The binder covers a largely helical surface of a YolD-like family protein from Bacillaceae. Acidic side chains cluster at one end of a target helix, hydrophobic ones line its middle, and neighbouring strands extend the surface to one side.

The target sequence is: MIRDRGLKKWKGFFMPEHISMLNKCYVDGKKLKKPVIDEQEFEEIGVIVMESLNYLVQIKLTVWQEGYFKYHSGVVSKVDQLMKYILLEIEGRNERIMIGNITGAERI

The starting design, a minibinder of 74 residues, is: SLMELVEKITRLTPIFIEGVKDALEQMEKEVEESKDEKEKVEIVEETVDRIGKLASLFNFLVDTLIERYKEKNQ

The predicted pose of the binder on its target:
């Protein structure tokens, strides 16, 4: 039975409980902090999102989700002002994106 | 500053206005080309819905900018 000298060398030897404890601490220590976008960045995102809705321009959004940045590309098809989300149409499907989670936008 | 807020709103406004203008122009073209009165009504309804979506996004963006200004200057 090989002692842990590096996680990738310990094959089938990691007890489920041991791996779970390591993953919990490691995930918490690696959890990214939600960025605060300034007013200029917010305006730039707003311009791009509005252009996508107006002109059906393909855009790429950077979205803070579940502790990580994710990227979604598509066309903005709807805005829900009450629930504060947009629908981004991606290849015929809609992705609901909370506006408060959008951290970047660019035209494709 | 307040002038920076106004400048940001002023940059967003033309995009909204052009969007409404383009939606109305497309509506007129599609209605002119249609021969079905039910289709014409549907075109008008879809156009109003599109304009409503544009207005909602514009209002949200402006309200957010105003709210952020108030927080920084309170």
């Amino acid at each position: 039975m090989i002692r842990d000298r590096g996680l990738k060398k310990w094959k089938g030897f990691f007890m489920p409980e041991h791996i779970s404890m390591l993953n919990k601490c490691y995930v918490d220590g690696k959890k990214l902090k939600k960025p605060v976008i300034d007013e200029q960045e917010f305006e730039e995102i707003g311009v791009i999102v509005m252009e996508s809705l107006n002109y059906l321009v393909q855009i790429k959004l950077t979205v803070w989700q579940e502790g990580y940045f994710k990227y979604h590309s598509g066309v903005v098809s709807k805005v829900d002002q009450l629930m504060k989300y947009i629908l981004l149409e991606i290849e015929g499907r809609n992705e609901r994106i909370m506006i408060g989670n959008i951290t970047g936008a660019e035209r494709i | 500053s307040l002038m920076e807020l106004v400048e940001k709103i002023t940059r967003l406004t033309p995009i909204f206005i052009e969007g409404v203008k383009d939606a109305l122009e497309q509506m007129e073209k599609e209605v002119e080309e249609s021969k079905d009165e039910k289709e014409k009504v549907e075109i008008v309804e879809e156009t109003v819905d599109r304009i409503g979506k544009l207005a909602s996004l514009f209002n949200f963006l402006v309200d957010t900018l105003i709210e952020r200004y108030k927080e920084k200057n309170q």

All structures and changes in binding described here come from computation, with no laboratory measurement.

Two binder helices meet the target. On the first, K8 and R11 face the acidic end, around target E43, while L12 and I15 lie against target V47 and M50. The second runs from R50, beside target N54, through a hydrophobic stretch that includes L54, L57, F60 and L61, to R68 and K72, beside target E39. Each round makes a mutation in the best design so far, called the reference, and is judged against it.

Round 1 makes L54F, on the second helix. Following this mutation, the target is predicted to be bound less well than by the reference. The leucine rests against target L53 and N54, whereas the phenylalanine variant cannot be placed reliably. A rigid aromatic ring may fit this spot poorly even though it is hydrophobic. Leucine stays.

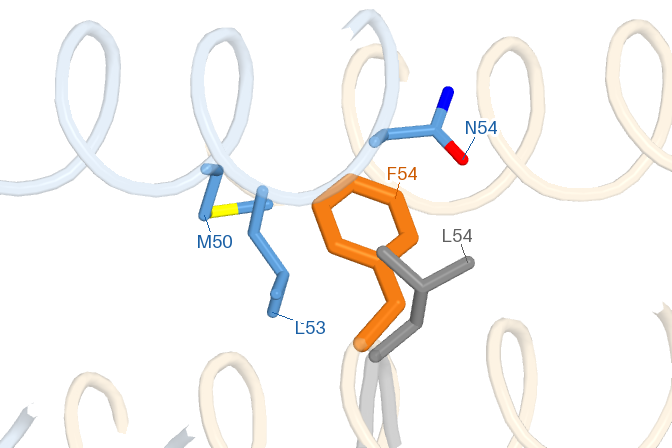
L54F is shown with the old side chain in gray, the new one in orange, and target M50, L53 and N54 in blue. The close-ups each come from a single predicted structure, whose polar contacts are dashed; the text counts only contacts that most of the models share.

In round 2, what R68E does is reduce predicted binding. The arginine, late in the second helix, donates a hydrogen bond to the backbone of target I37 and lies along target E39 and F42. No dependable arrangement emerges for the variant, but glutamate cannot donate that bond and would bring negative charge to an acidic region. The reference keeps R68.

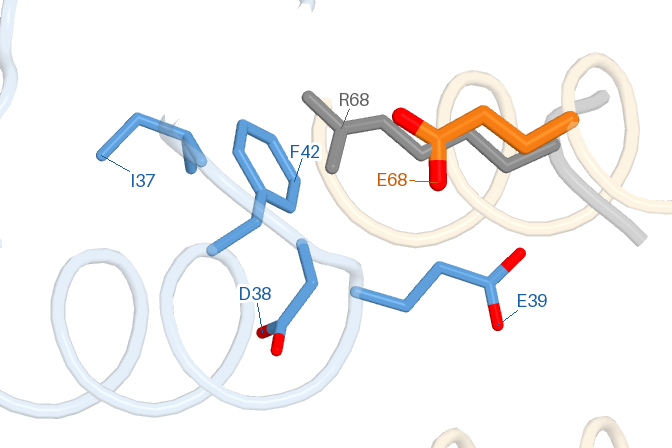
R68E is shown with target I37, D38, E39 and F42.

The L54E variant of round 3 is expected to bind less avidly than the reference. Its position on the target is uncertain, so only the old contacts guide interpretation. A carboxylate is probably a poor substitute for leucine's nonpolar surface against target L53 and N54, since taking a charge out of water is costly. The mutation is dropped.

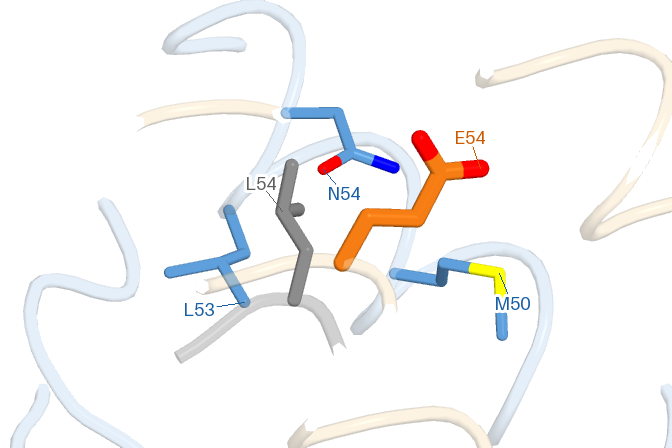
L54E appears beside target M50, L53 and N54.

Round 4 places G19M on the first helix, and predicted affinity rises greatly. Glycine, having no side chain, only grazes target N54 and Y55. Methionine reaches across target M50, E51 and Y55, and its backbone forms a hydrogen bond to target N54. The long, flexible side chain plausibly fills empty space, and methionine also favors a helix more than glycine does.

Other contacts shift as well. Binder K8 gains a salt bridge to target E39, and binder R50 and K53 settle against target N54 and L53, respectively, while binder R11, L12 and I15 each lose some packing. The G19M variant becomes the reference.

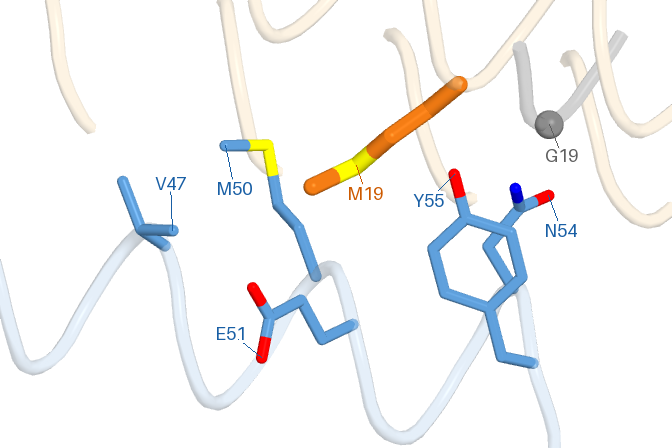
G19M is shown among target V47, M50, E51, N54 and Y55.

Following L57E in round 5, modelled binding is far weaker than that of the reference. This leucine, midway along the second helix, nestles among target V49, M50, L53 and V79, where helix and strand form a hydrophobic patch. The variant has no trustworthy placement, and the cost of burying a charge among those side chains is the likely cause. L57 is retained.

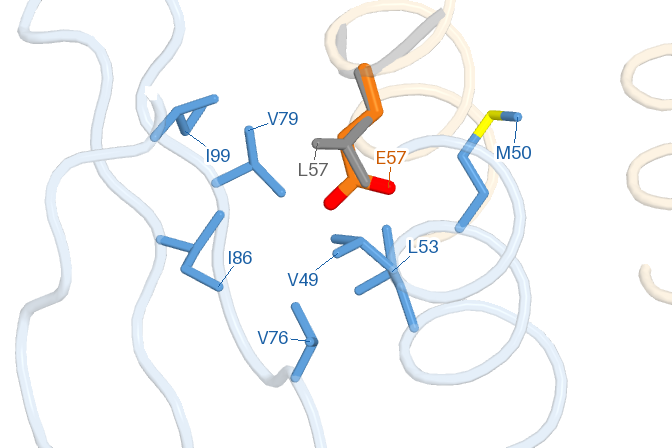
L57E, with the variant laid onto the earlier design's pose, is shown near target V49, M50, L53 and V79.

The effect of K8R in round 6 is to boost predicted binding. Lysine, early in the first helix, forms a salt bridge with target E39 and touches target E43. Arginine moves the salt bridge to E43 and lies along target E39 and Q40, so its broad guanidinium group may be better placed to engage E43. Elsewhere, binder L61 gains contact with target G46 and M50, while binder L57 loses target L53 and binder L65 loses target E43. K8R joins G19M in the reference.

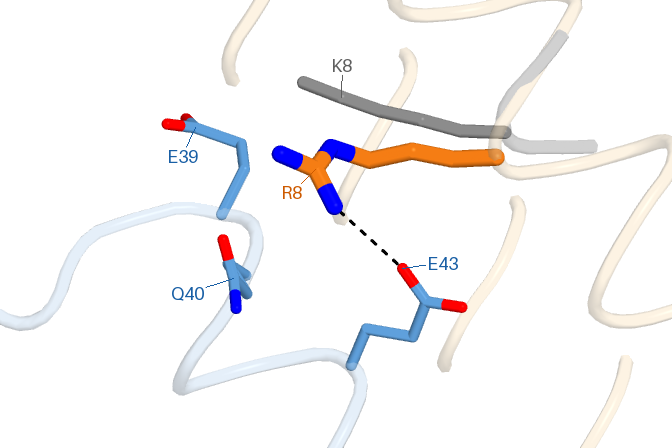
K8R is shown with target E39, Q40 and E43.

The R50F variant of round 7 is predicted to bind far less avidly than the reference. The arginine, on the second helix, leans on target N54, and the variant cannot be positioned with confidence. A flexible, polar side chain may suit this location better than an aromatic ring, although the old contact hardly explains so large a loss. Arginine remains.

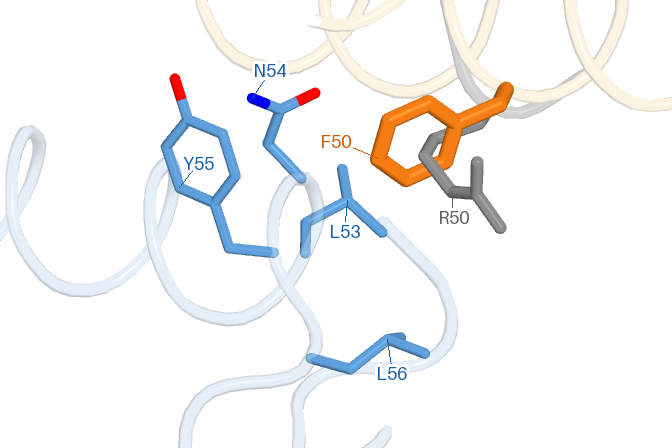
R50F appears beside target L53, N54, Y55 and L56.

Round 8 puts N59F on the second helix, and computed affinity roughly matches the reference. Asparagine sits against target Q81, which phenylalanine only brushes. The contact seems to matter little, and the added ring finds no hydrophobic partner on the target. The reference is unchanged.

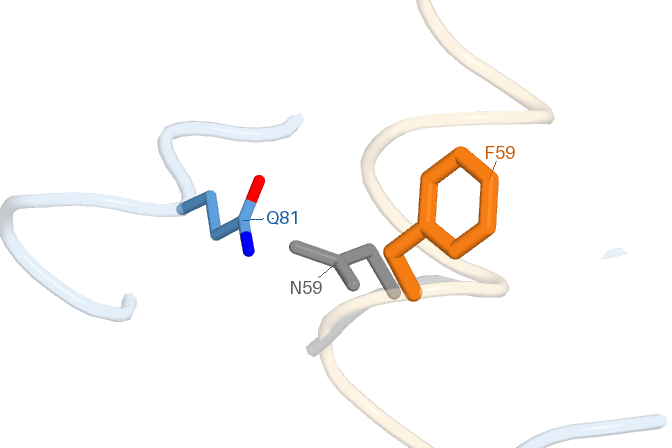
N59F is shown with target Q81.

After R11Y in round 9, the target is expected to be bound about as well as before. The arginine on the first helix forms a salt bridge with target E43, and tyrosine rests against that same residue. Either the new packing compensates or the salt bridge contributes little, as is common for charge pairs exposed to water. R11 is kept.

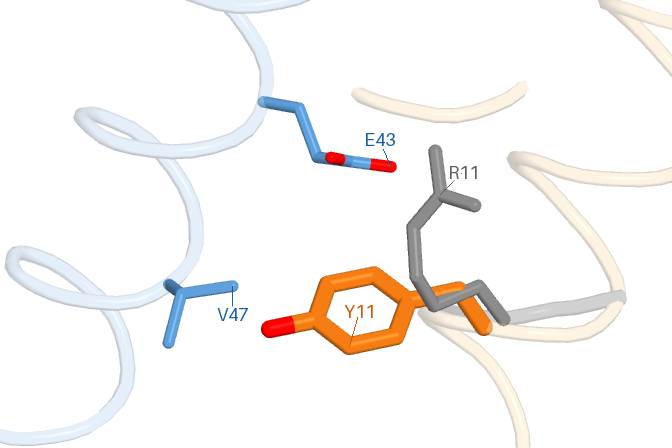
R11Y is shown with target E43 and V47.

In round 10, what L12E does is sharply reduce predicted binding. The leucine, on the first helix, touches target E43. Glutamate keeps that contact but thereby sets one negative charge close to another, making repulsion the likely explanation. Binder R8 also loses contact with target Q40, and binder L65 with target F42, which suggests a disturbance reaching both helices. The mutation is discarded.

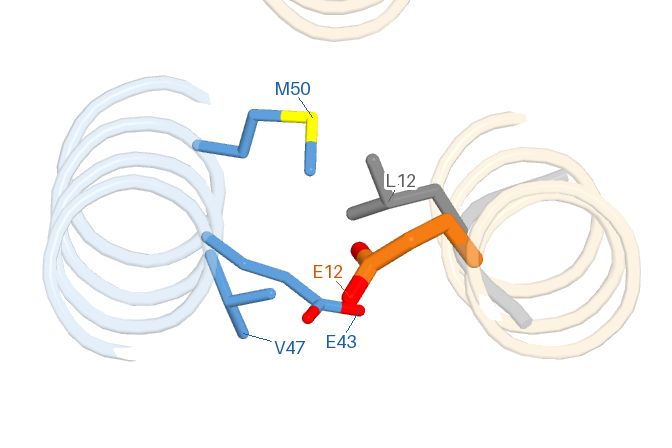
L12E appears with target E43, V47 and M50.

The F58Y variant of round 11 is predicted to bind about as well as the reference. At this position on the second helix, either ring makes only glancing contact with target M50. The added hydroxyl apparently has little to gain or disrupt, and phenylalanine stays.

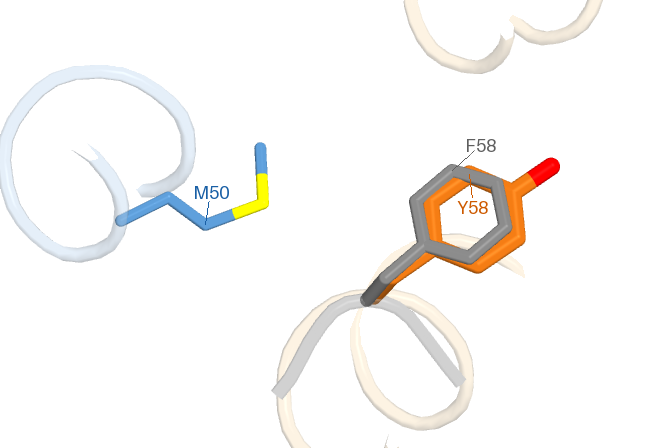
F58Y is shown beside target M50.

Round 12 introduces L54M, and modelled affinity falls below that of the reference. Leucine here contacts target M50, L53 and N54, while methionine keeps L53 and N54 but loses M50. Taken with the phenylalanine and glutamate variants, this suggests that the site favors leucine's compact, branched shape as well as its nonpolar character. L54 again remains.

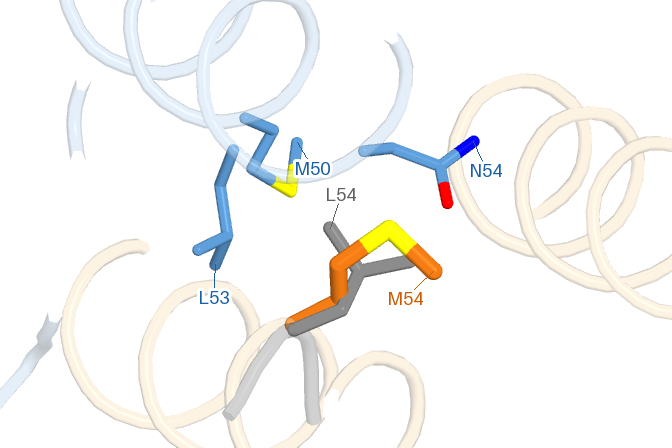
L54M is shown with target M50, L53 and N54.

Following K53N in round 13, the target is predicted to be bound better than by the reference. Lysine, on the second helix, lies against target L53 and K78 and forms a hydrogen bond to the backbone of target S77. Asparagine preserves that packing, adds target V79, and bonds to the backbone of V79 instead. Binder S56 also comes against V79, while binder I15 loses target V47.

A short amide can pair with the exposed backbone of a strand while giving up less freedom of motion than lysine, which may explain the gain. K53N is carried forward with G19M and K8R.

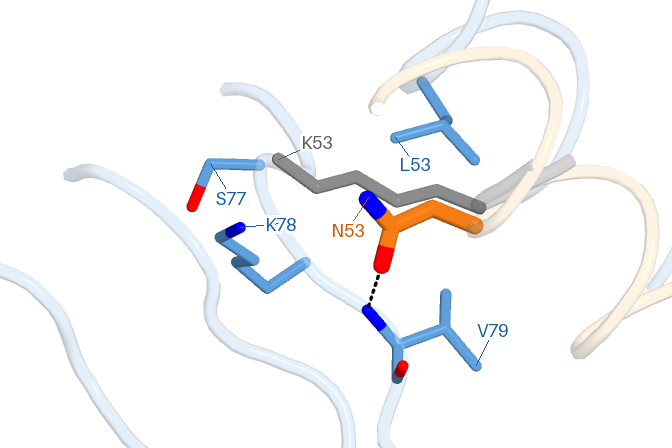
K53N is shown with target L53, S77, K78 and V79.

In round 14, A23S essentially leaves predicted binding as it was. Alanine on the first helix scarcely reaches target N54, whereas serine forms a hydrogen bond to it. A new hydrogen bond need not add affinity, and this one may merely replace bonds that both groups would make with water. The reference keeps alanine.

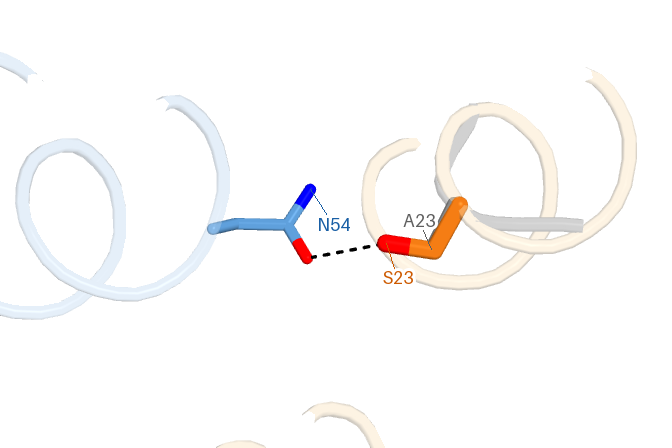
A23S appears beside target N54.

The S56D variant of round 15 is expected to bind about as avidly as the reference. Serine on the second helix touches target V79, and aspartate touches target Q81 instead. The exchange appears even, and the negative charge is perhaps tolerated because it lies away from the acidic end of the site. S56D is not adopted.

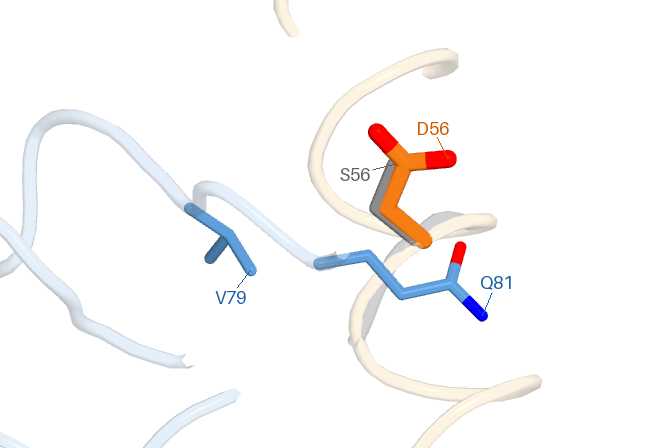
S56D is shown with target V79 and Q81.

Round 16 places R8H on the binder, and computed affinity stays close to the reference. Arginine contacts target E39 and Q40 and forms a salt bridge with target E43. Histidine keeps the E39 contact and forms a hydrogen bond to E43. Both therefore make a polar interaction with E43 that the original lysine lacks, which may matter more than a full positive charge. R8 stays.

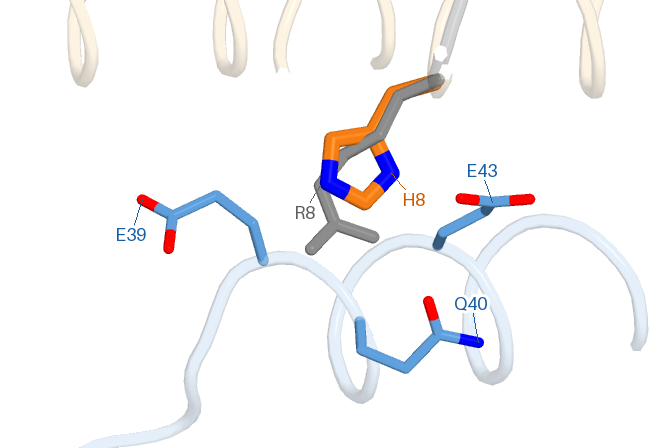
R8H, with the old binder laid onto the new pose, is shown with target E39, Q40 and E43.

After L65R in round 17, predicted binding is weaker than that of the reference. Leucine on the second helix lies against target E39 and F42. Arginine still touches F42, forms salt bridges with target E39 and E43, and bonds to the backbone of E39. Elsewhere, binder F16 gains target M50, but binder R8 loses target Q40 and binder L12 loses target E43.

The new contacts look favorable and do not explain the result. Possibly the cost of partly burying a charge, together with the disturbance to its neighbours, outweighs them. Leucine is retained.

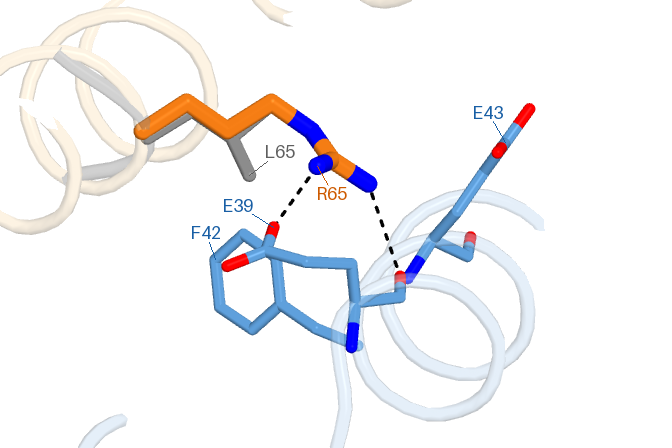
L65R, with the old binder laid onto the new pose, is shown with target E39, F42 and E43.

The effect of N53V in round 18 is a large drop in predicted binding. Valine touches target L53, K78 and V79 just as asparagine does, but its side chain cannot form the hydrogen bond to the V79 backbone. Binder S56 also loses V79, binder R8 loses target Q40, and binder R68 loses its salt bridge to target E39, although binder I15 regains target V47. Since lysine and asparagine both bond to the strand's backbone, the missing bond is a plausible cause, and valine's low helix propensity may add to it. N53 stays.

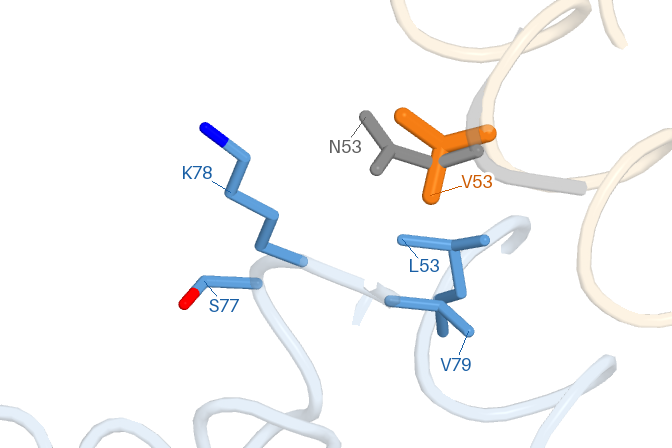
N53V appears with target L53, S77, K78 and V79.

The best design overall is the reference established in round 13, which carries K8R, G19M and K53N and is predicted to bind far better than the starting design.

Its sequence is: SLMELVERITRLTPIFIEMVKDALEQMEKEVEESKDEKEKVEIVEETVDRIGNLASLFNFLVDTLIERYKEKNQ

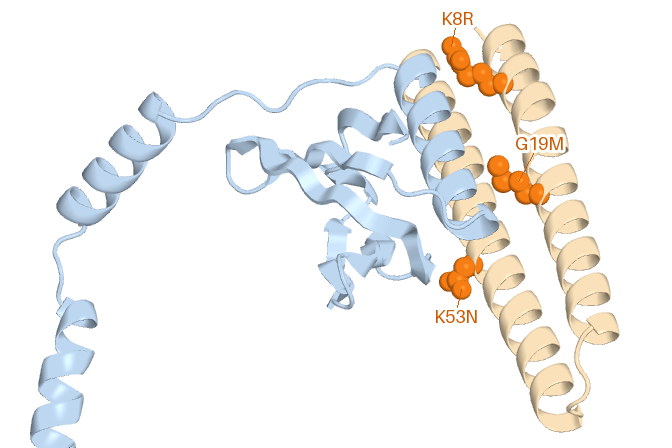
The whole final complex is shown with the target in pale blue, the binder in pale orange, and the side chains that differ from the start as orange spheres.

Against this target, the predictions favor a closely fitted hydrophobic centre. On the binder, that means methionine at 19 to cover target M50, E51 and Y55, leucine at 54 against target M50, L53 and N54, and leucine at 57 among target V49, M50 and V79. Binder F60 and L61 extend this surface in the model, though neither is varied. Beside the target strand, position 53 does best with a short polar side chain that bonds to the backbone. At the acidic end, the predictions favor arginine or histidine at 8 to engage target E43, arginine at 68 to reach the backbone of target I37, and leucines at 12 and 65. Binder positions 11, 23, 56, 58 and 59 each tolerate the substitution tried, without clear benefit.

The predictions disfavor glutamate at binder positions 12 and 68, which face the acidic end, and at 54 and 57, in the hydrophobic centre. They also count against phenylalanine at 50 or 54, methionine at 54, valine at 53, and arginine at 65, even though that arginine adds salt bridges.